User: How does a nanobody grip a surface where oily side chains lie beside charged and polar ones? The target is a nonstructural protein from Microviridae sp.

Target sequence: MVLNAYSIYDVKAANYRTPFFCSTNGMATRMFSDLAADQQSIVFKHPDDFKLYFIGTFDDYSGELDRVNVPEFLATASDFMAKA

Starting nanobody: EVQLLESGGGLVQAGDSLRLSCAASGRTSTIYAMGWFRQAPGKEREFVAAIELSSGSTYYADSVKGRFTISRDNAKNTVYLQMNSLKPEDTAIYYCAAQHELLAYDPYDPDNYNYWGQGTQVTVSS

The two are predicted to dock like this:
């Protein structure tokens, strides 16, 4: 089975967080949106600083990890915030 | 939303042992790692130990290696810190913390932890 790999970029720390895996961009975006809605989360507190990227794929049968040439931007956490 | 509840703190003498517990509740399936930080009066919060809940990988500050052991009980959503051979310099408020799986990173930096307990006091008298 081929899983998609994602990472959240932290603009202030200037790093990509540890990759996580799920089957679709929609699922990854929903997980990120749920984190952005969590009032305890640093993502909720600083939604302009966290950006979701697709970074490649992982085949759990072969162990092959295939990266994209450039991380593909999917969303900023502030995209899920209501306008004041 | 994850709540962390520490227990097991107290007053002991140098050389004694204590076991701290941290029970997680709420959306615990999103937790990647749990750990302990401590803060003595007038000092910055410092890393003590952490454990990745799925893999069981453990991390320790150099000052506690060989004396403290972190462990987990995933069925209870609880981590434990066994503190042996306690010294007066171990006196601090001990905070439980958890990393969300989407924000997992360097376990040593408190800024990489999303959820925090209220803390439990550990006092070691000479």
């Amino acid at each position: 089975m081929v899983l998609n790999a994602y990472s959240i970029y932290d603009v202030k720390a200037a790093n990509y967080r540890t990759p996580f895996f799920c089957s679709t961009n929609g699922m990854a975006t929903r997980m990120f949106s749920d984190l952005a809605a969590d009032q305890q989360s640093i993502v909720f507190k600083h939604p302009d600083d966290f950006k979701l990227y697709f970074i490649g794929t992982f085949d759990d049968y072969s162990g092959e990890l295939d990266r994209v040439n450039v991380p593909e931007f999917l969303a900023t956490a502030s995209d899920f915030m209501a306008k004041a | 939303e994850v709540q962390l509840l520490e227990s097991g703190g107290g007053l002991v003498q140098a050389g004694d042992s204590l076991r701290l517990s941290c029970a997680a509740s709420g959306r615990t399936s999103t937790i990647y790692a749990m750990g302990w930080f401590r803060q003595a009066p007038g000092k910055e919060r410092e890393f003590v130990a952490a454990i990745e809940l799925s893999s069981g990988s453990t991390y320790y500050a150099d000052s506690v290696k060989g004396r403290f052991t972190i462990s987990r009980d995933n069925a209870k959503n609880t981590v434990y810190l066994q503190m042996n051979s306690l010294k007066p310099e171990d006196t601090a408020i001990y905070y439980c913390a958890a990393q969300h799986e989407l924000l997992a990173y360097d376990p040593y930096d408190p800024d990489n932890y999303n959820y925090w307990g209220q803390g439990t006091q550990v006092t070691v008298s000479s």

Model: Burying nonpolar surface is favorable, but polar groups stripped of water need new partners, so shape and chemistry must match together. Every structure and outcome here is a prediction, with no measurement behind it. Numbering runs sequentially along each chain, without an antibody scheme. Each mutant is built on, and compared with, the reference, meaning the best design so far.

User: The starting binder has no reliable placement, so its S29 in CDR1 and N114 in CDR3 have no known partners. Does S29F/N114T leave predicted affinity intact?

Model: Predicted affinity actually rises greatly, and this mutant becomes the reference. T114 rests against target S41, while F29 makes no consistent contact. Either might help by shaping its loop, but their effects cannot be separated.

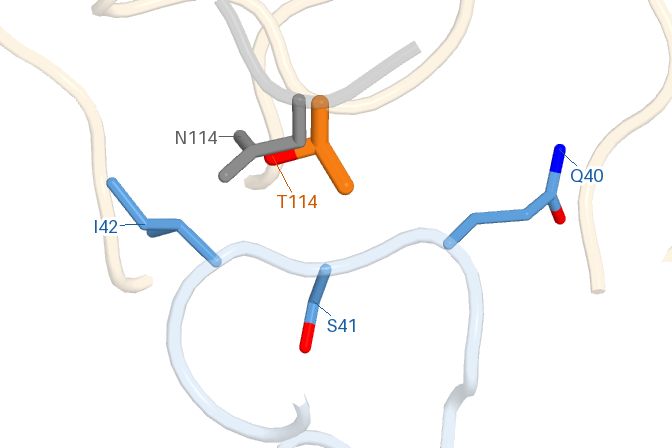
N114T near target Q40, S41 and I42, with the old side chain gray, the new one orange and target residues blue. These views use one predicted model apiece and draw its polar contacts as dashes; a bond that most other predictions lack is treated as absent in the text.

User: In CDR3, binder L102 nestles among target I8, F20, M31, F32 and L35. Binder Y115 hydrogen-bonds to target D38 and lies against it and Q40. Would L102I/Y115K disrupt binding?

Model: Yes, predicted binding is severely disrupted, and the binder has no convincing placement. Isoleucine branches closer to the backbone than leucine, and lysine lacks tyrosine's ring and hydroxyl. Either change could spoil the fit.

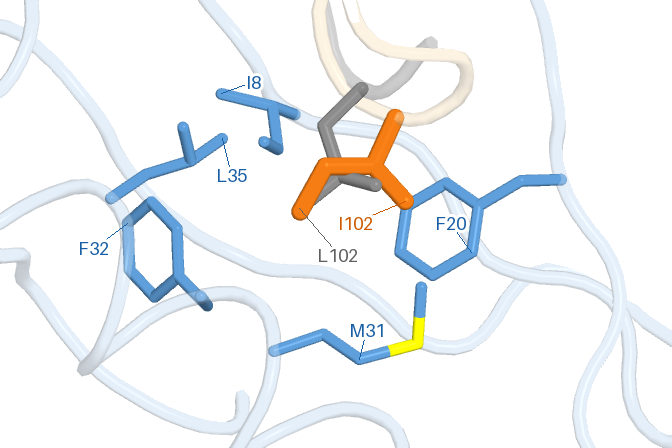
L102I among target I8, F20, M31, F32 and L35.

User: Binder R27, in CDR1, forms a salt bridge with target D34, and L102 sits in that hydrophobic cluster. Is binding worse or better with R27A/L102I?

Model: Much worse, by prediction. A27 has no lasting contact, so the salt bridge is gone. I102 stays in the cluster but misses target F32, and binder L103 loses target F50. Lost charge pairing and altered packing may both contribute.

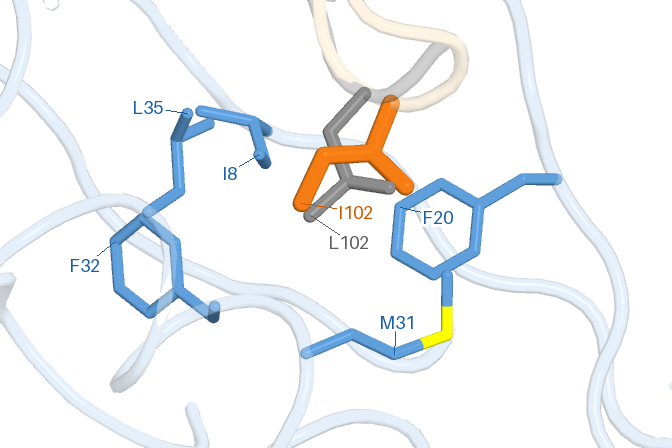
L102I beside target I8, F20, M31, F32 and L35.

User: In CDR3, binder E101 only grazes target T18 and M31, while Y105 leans on target N15 and R17. Does E101P/Y105F preserve affinity?

Model: No, computed affinity drops. F105 keeps the tyrosine's partners, but P101 makes no stable contact. Binder L102 also loses target F32, and Y115 no longer lies against target D38. Proline may distort the loop, though the missing hydroxyl could matter too.

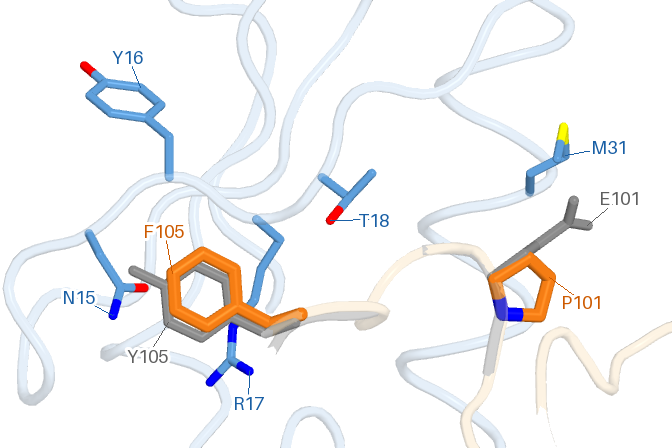
E101P/Y105F with target N15, Y16, R17, T18 and M31.

User: Would L102I/Y105K disrupt binding, given that binder L102 occupies the cluster and Y105 touches target N15 and R17?

Model: Yes, modelled binding weakens. K105 still reaches both, although it brings a positive charge near the arginine. I102 again misses target F32, and binder L103 trades target F50 for I8. Since F50 is also lost with R27A/L102I, isoleucine probably shifts its neighbor.

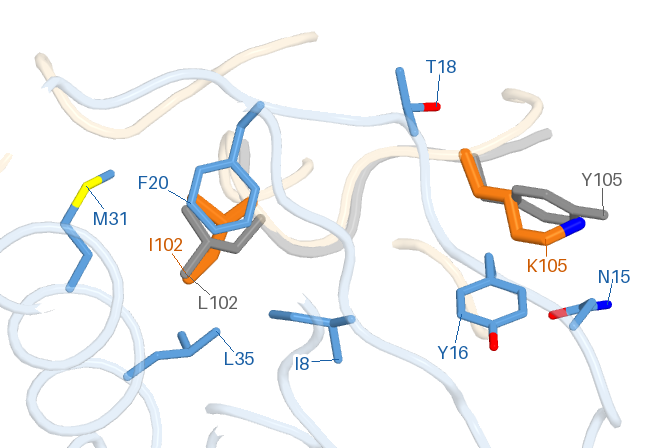
L102I/Y105K with target I8, N15, Y16, T18, F20, M31 and L35.

User: Binder H100, in CDR3, rests on target L35, and Y105 on target N15 and R17. Is binding worse or better with H100T/Y105D?

Model: The prediction is far worse, with no dependable binding arrangement. Aspartate might seem a natural partner for target R17, but both substitutions remove rings, and the lost packing may outweigh any attraction.

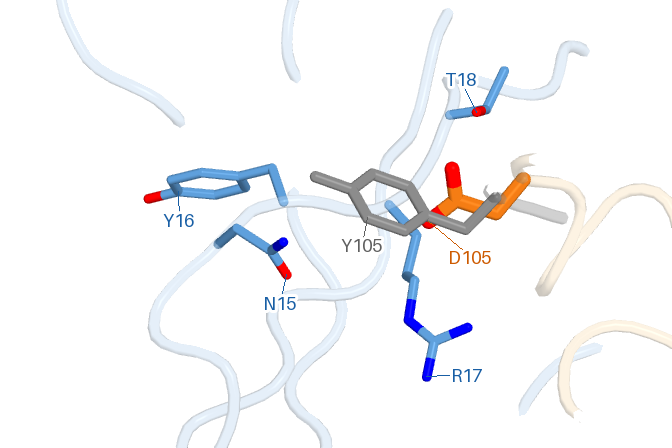
Y105D near target N15, Y16, R17 and T18.

User: Does H100N/Y105G, replacing those same rings beside target L35, N15 and R17, leave affinity intact?

Model: No, predicted affinity falls. N100 only brushes target L35, and G105 only brushes T18. Binder L102 loses target F32, and Y115 its packing against D38. Smaller residues cover less surface, and glycine may loosen the loop.

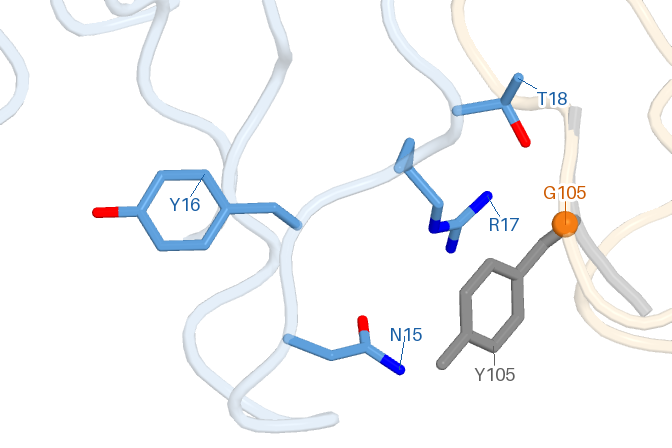
Y105G alongside target N15, Y16, R17 and T18.

User: Binder Y105 touches target N15 and R17, whereas D111, also in CDR3, has no regular partner. Would Y105L/D111S disrupt binding?

Model: No, it enhances predicted binding and becomes the reference. L105 keeps only target R17, S111 stays unengaged, and binder L102 loses target F32. These contacts don't explain the gain, which could come from either substitution. They do suggest that neither a ring at 105 nor the F32 contact is essential.

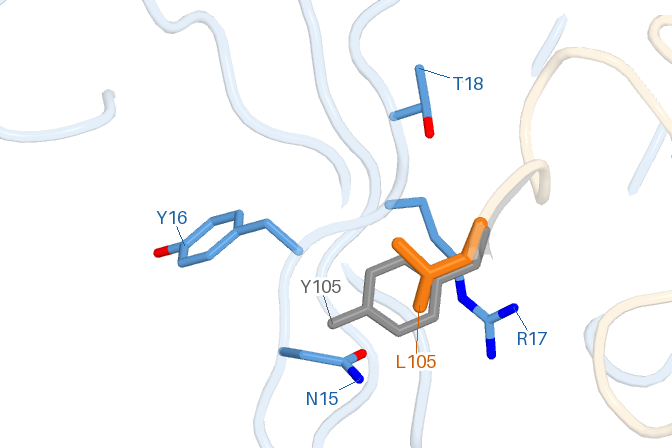
Y105L next to target N15, Y16, R17 and T18.

User: Binder L102 now touches target I8, F20, M31 and L35. Nearby in CDR3, A104 hydrogen-bonds through its backbone to target T18, including to that residue's backbone. Is binding worse or better with L102R/A104S?

Model: Far worse in the prediction, which finds no credible pose. Arginine would put a charge among nonpolar side chains, a likely penalty. Serine can make the same backbone bonds, but its own effect is unknown.

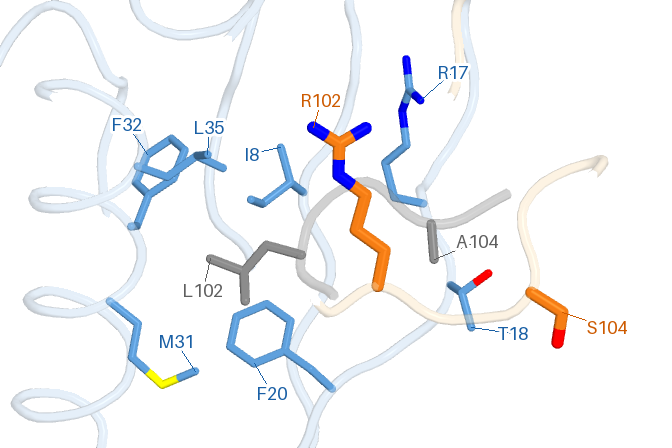
L102R/A104S laid onto the reference's pose, with target I8, R17, T18, F20, M31, F32 and L35.

User: With binder L102 in the cluster and Y115 bonded to target D38, does L102F/Y115L maintain affinity?

Model: No, computed affinity drops sharply and the placement becomes uncertain. Phenylalanine is hydrophobic but may be too bulky here, and leucine cannot supply the tyrosine's hydrogen bond.

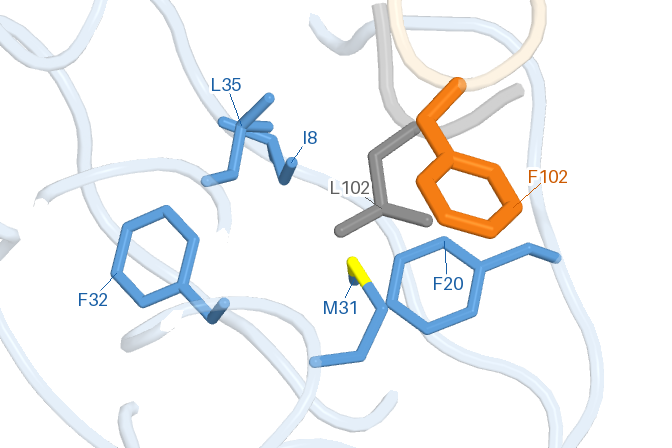
L102F among target I8, F20, M31, F32 and L35.

User: Binder L103, in CDR3, contacts target L35, V43 and F50, and its backbone hydrogen-bonds to target R17. Binder L105 lies against that arginine. Would L103D/L105Y disrupt binding?

Model: Yes, heavily, according to the prediction, and no settled pose remains. Tyrosine at 105 is compatible with a pose in the earlier reference, so suspicion falls on D103, which would bury a carboxylate against nonpolar residues.

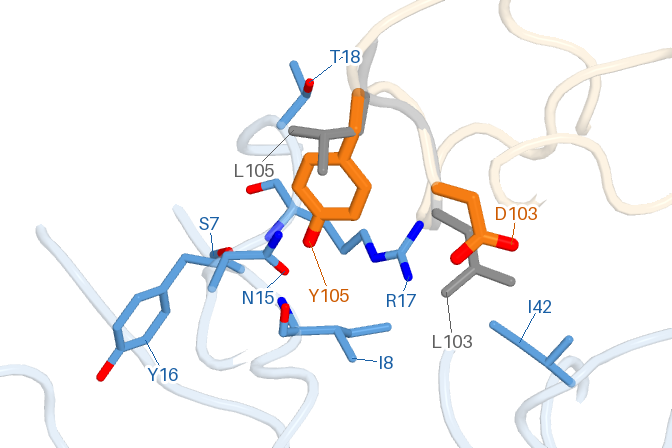
L103D/L105Y laid onto the reference's pose, with target S7, I8, N15, Y16, R17, T18 and I42.

User: Binder L103 meets target L35, V43 and F50, and A104 bonds to target T18. Is binding worse or better with L103F/A104Q?

Model: Predicted binding is much worse, without a trustworthy placement. Both side chains grow, and either could push the loop too far out to form its backbone hydrogen bonds.

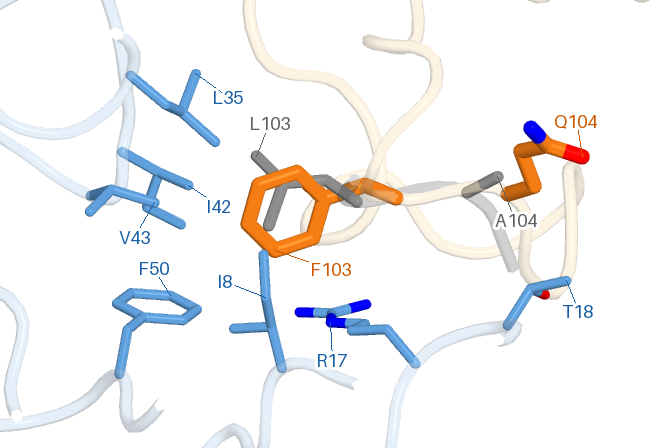
L103F/A104Q with target I8, R17, T18, L35, I42, V43 and F50.

User: Does L102T/Y115F leave affinity intact, when binder L102 sits in the cluster and Y115 lies against target D38 and Q40?

Model: No, modelled affinity falls steeply, and no clear pose emerges. Threonine is shorter and more polar than leucine. Phenylalanine keeps the ring but lacks the hydroxyl that presumably bonds to D38. Either could be responsible.

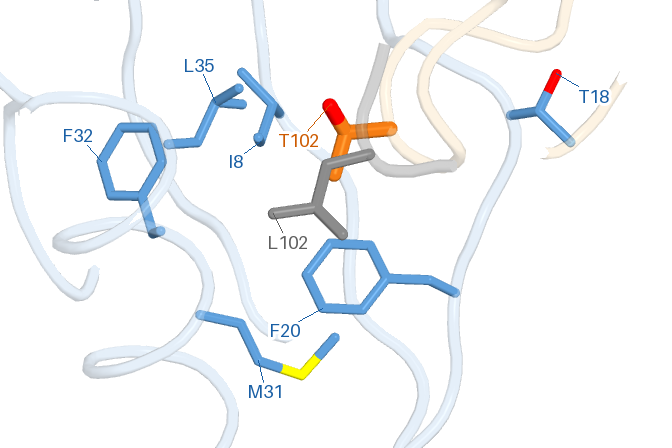
L102T laid onto the reference's pose, with target I8, T18, F20, M31, F32 and L35.

User: Binder L103 and A104 make the backbone bonds to target R17 and T18. Would L103M/A104P disrupt binding?

Model: Yes, predicted binding suffers badly, leaving no reliable arrangement. Proline has no amide hydrogen to donate and restricts the backbone, so it probably breaks the pairing with T18. Methionine is the milder change but isn't tested alone.

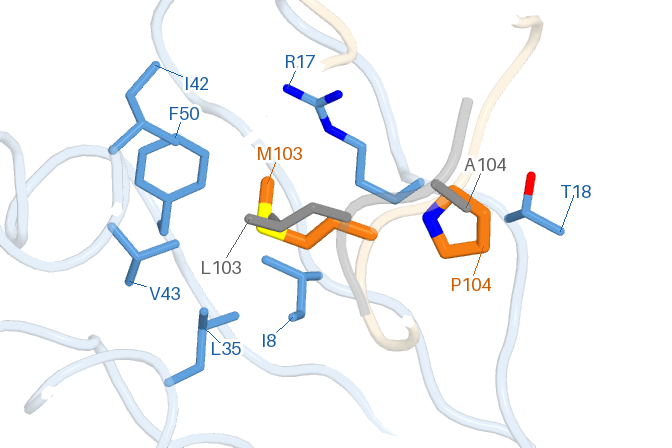
L103M/A104P with target I8, R17, T18, L35, I42, V43 and F50.

User: Is binding worse or better with L102V/Y115M, replacing the binder's leucine in the cluster and its tyrosine at target D38 and Q40?

Model: Far worse, as computed, and the binder's position is unresolved. Valine may not reach far enough into the cluster, and methionine has neither ring nor hydroxyl. Every mutant at 115 also changes 102, so the tyrosine's own importance stays uncertain.

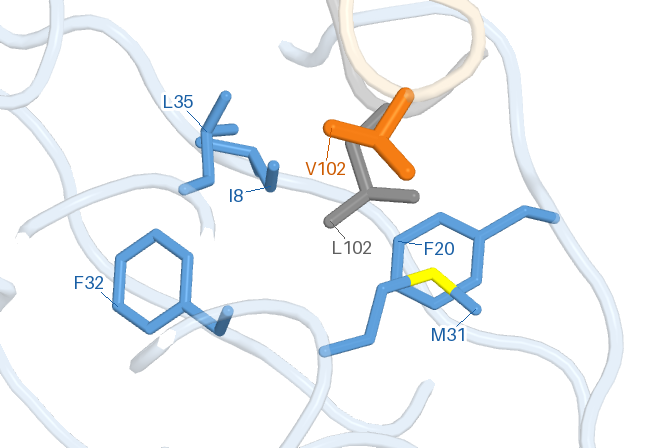
L102V beside target I8, F20, M31, F32 and L35.

User: Binder E101 lightly touches target T18 and M31, and Y108, also in CDR3, has no persistent contact. Does E101L/Y108L preserve affinity?

Model: Predicted affinity actually increases, making this the reference. L101 settles against target F20 and M31, while L108 stays unengaged. Binder L102 regains target F32, although V2 in the framework loses a backbone hydrogen bond to target Q40. Replacing a charge with a leucine that reaches the cluster, as proline does not, plausibly explains the gain, but Y108L may contribute.

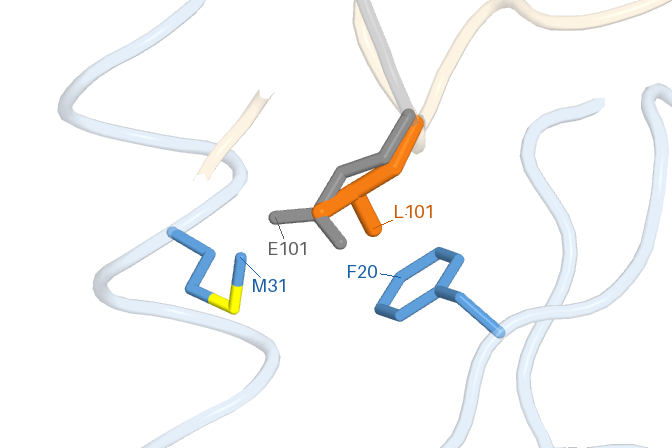
E101L against target F20 and M31.

User: Which design is best overall?

Model: The one carrying S29F/E101L/Y105L/Y108L/D111S/N114T. It is predicted to bind far better than the starting nanobody, with moderate confidence in the modelled interface.

Final sequence: EVQLLESGGGLVQAGDSLRLSCAASGRTFTIYAMGWFRQAPGKEREFVAAIELSSGSTYYADSVKGRFTISRDNAKNTVYLQMNSLKPEDTAIYYCAAQHLLLALDPLDPSNYTYWGQGTQVTVSS

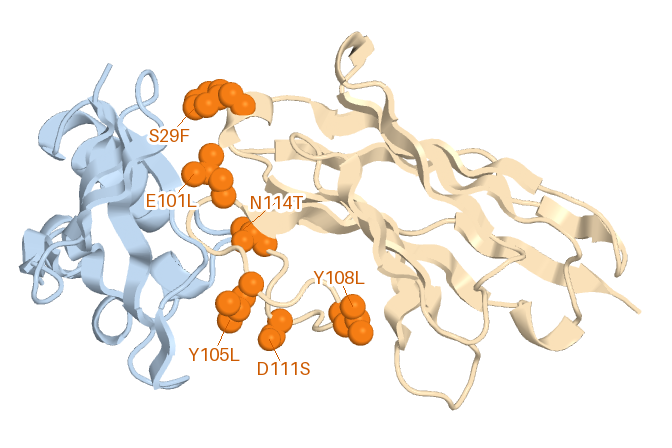
The whole final complex, with the target pale blue, the binder pale orange and side chains that differ from the start as orange spheres.

User: So what does this target want from a binder?

Model: The predictions favor a hydrophobic stretch of CDR3, with leucines at 101 to 103. L101 covers target F20 and M31, L102 sits among I8, F20, M31, F32 and L35, and L103 meets L35, V43 and F50. Binder H100 adds packing on target L35. The backbones of L103 and the small A104 bond to target R17 and T18, and L105 lies along R17.

Polar contacts surround this core. Binder R27 pairs with target D34, N112 bonds to R17 and Y115 to D38. Binder T114 rests on target S41, and Y32 on T18. Framework E1 sits near the like-charged target D38, an untested possible liability.

The predictions disfavor charge or altered shape at binder 102 and 103, even isoleucine at 102. They also disfavor proline at 101 or 104, bulk at 104, smaller residues at 100, and losing R27 or Y115. Because the substitutions all come in pairs, each of these single-position preferences is an inference.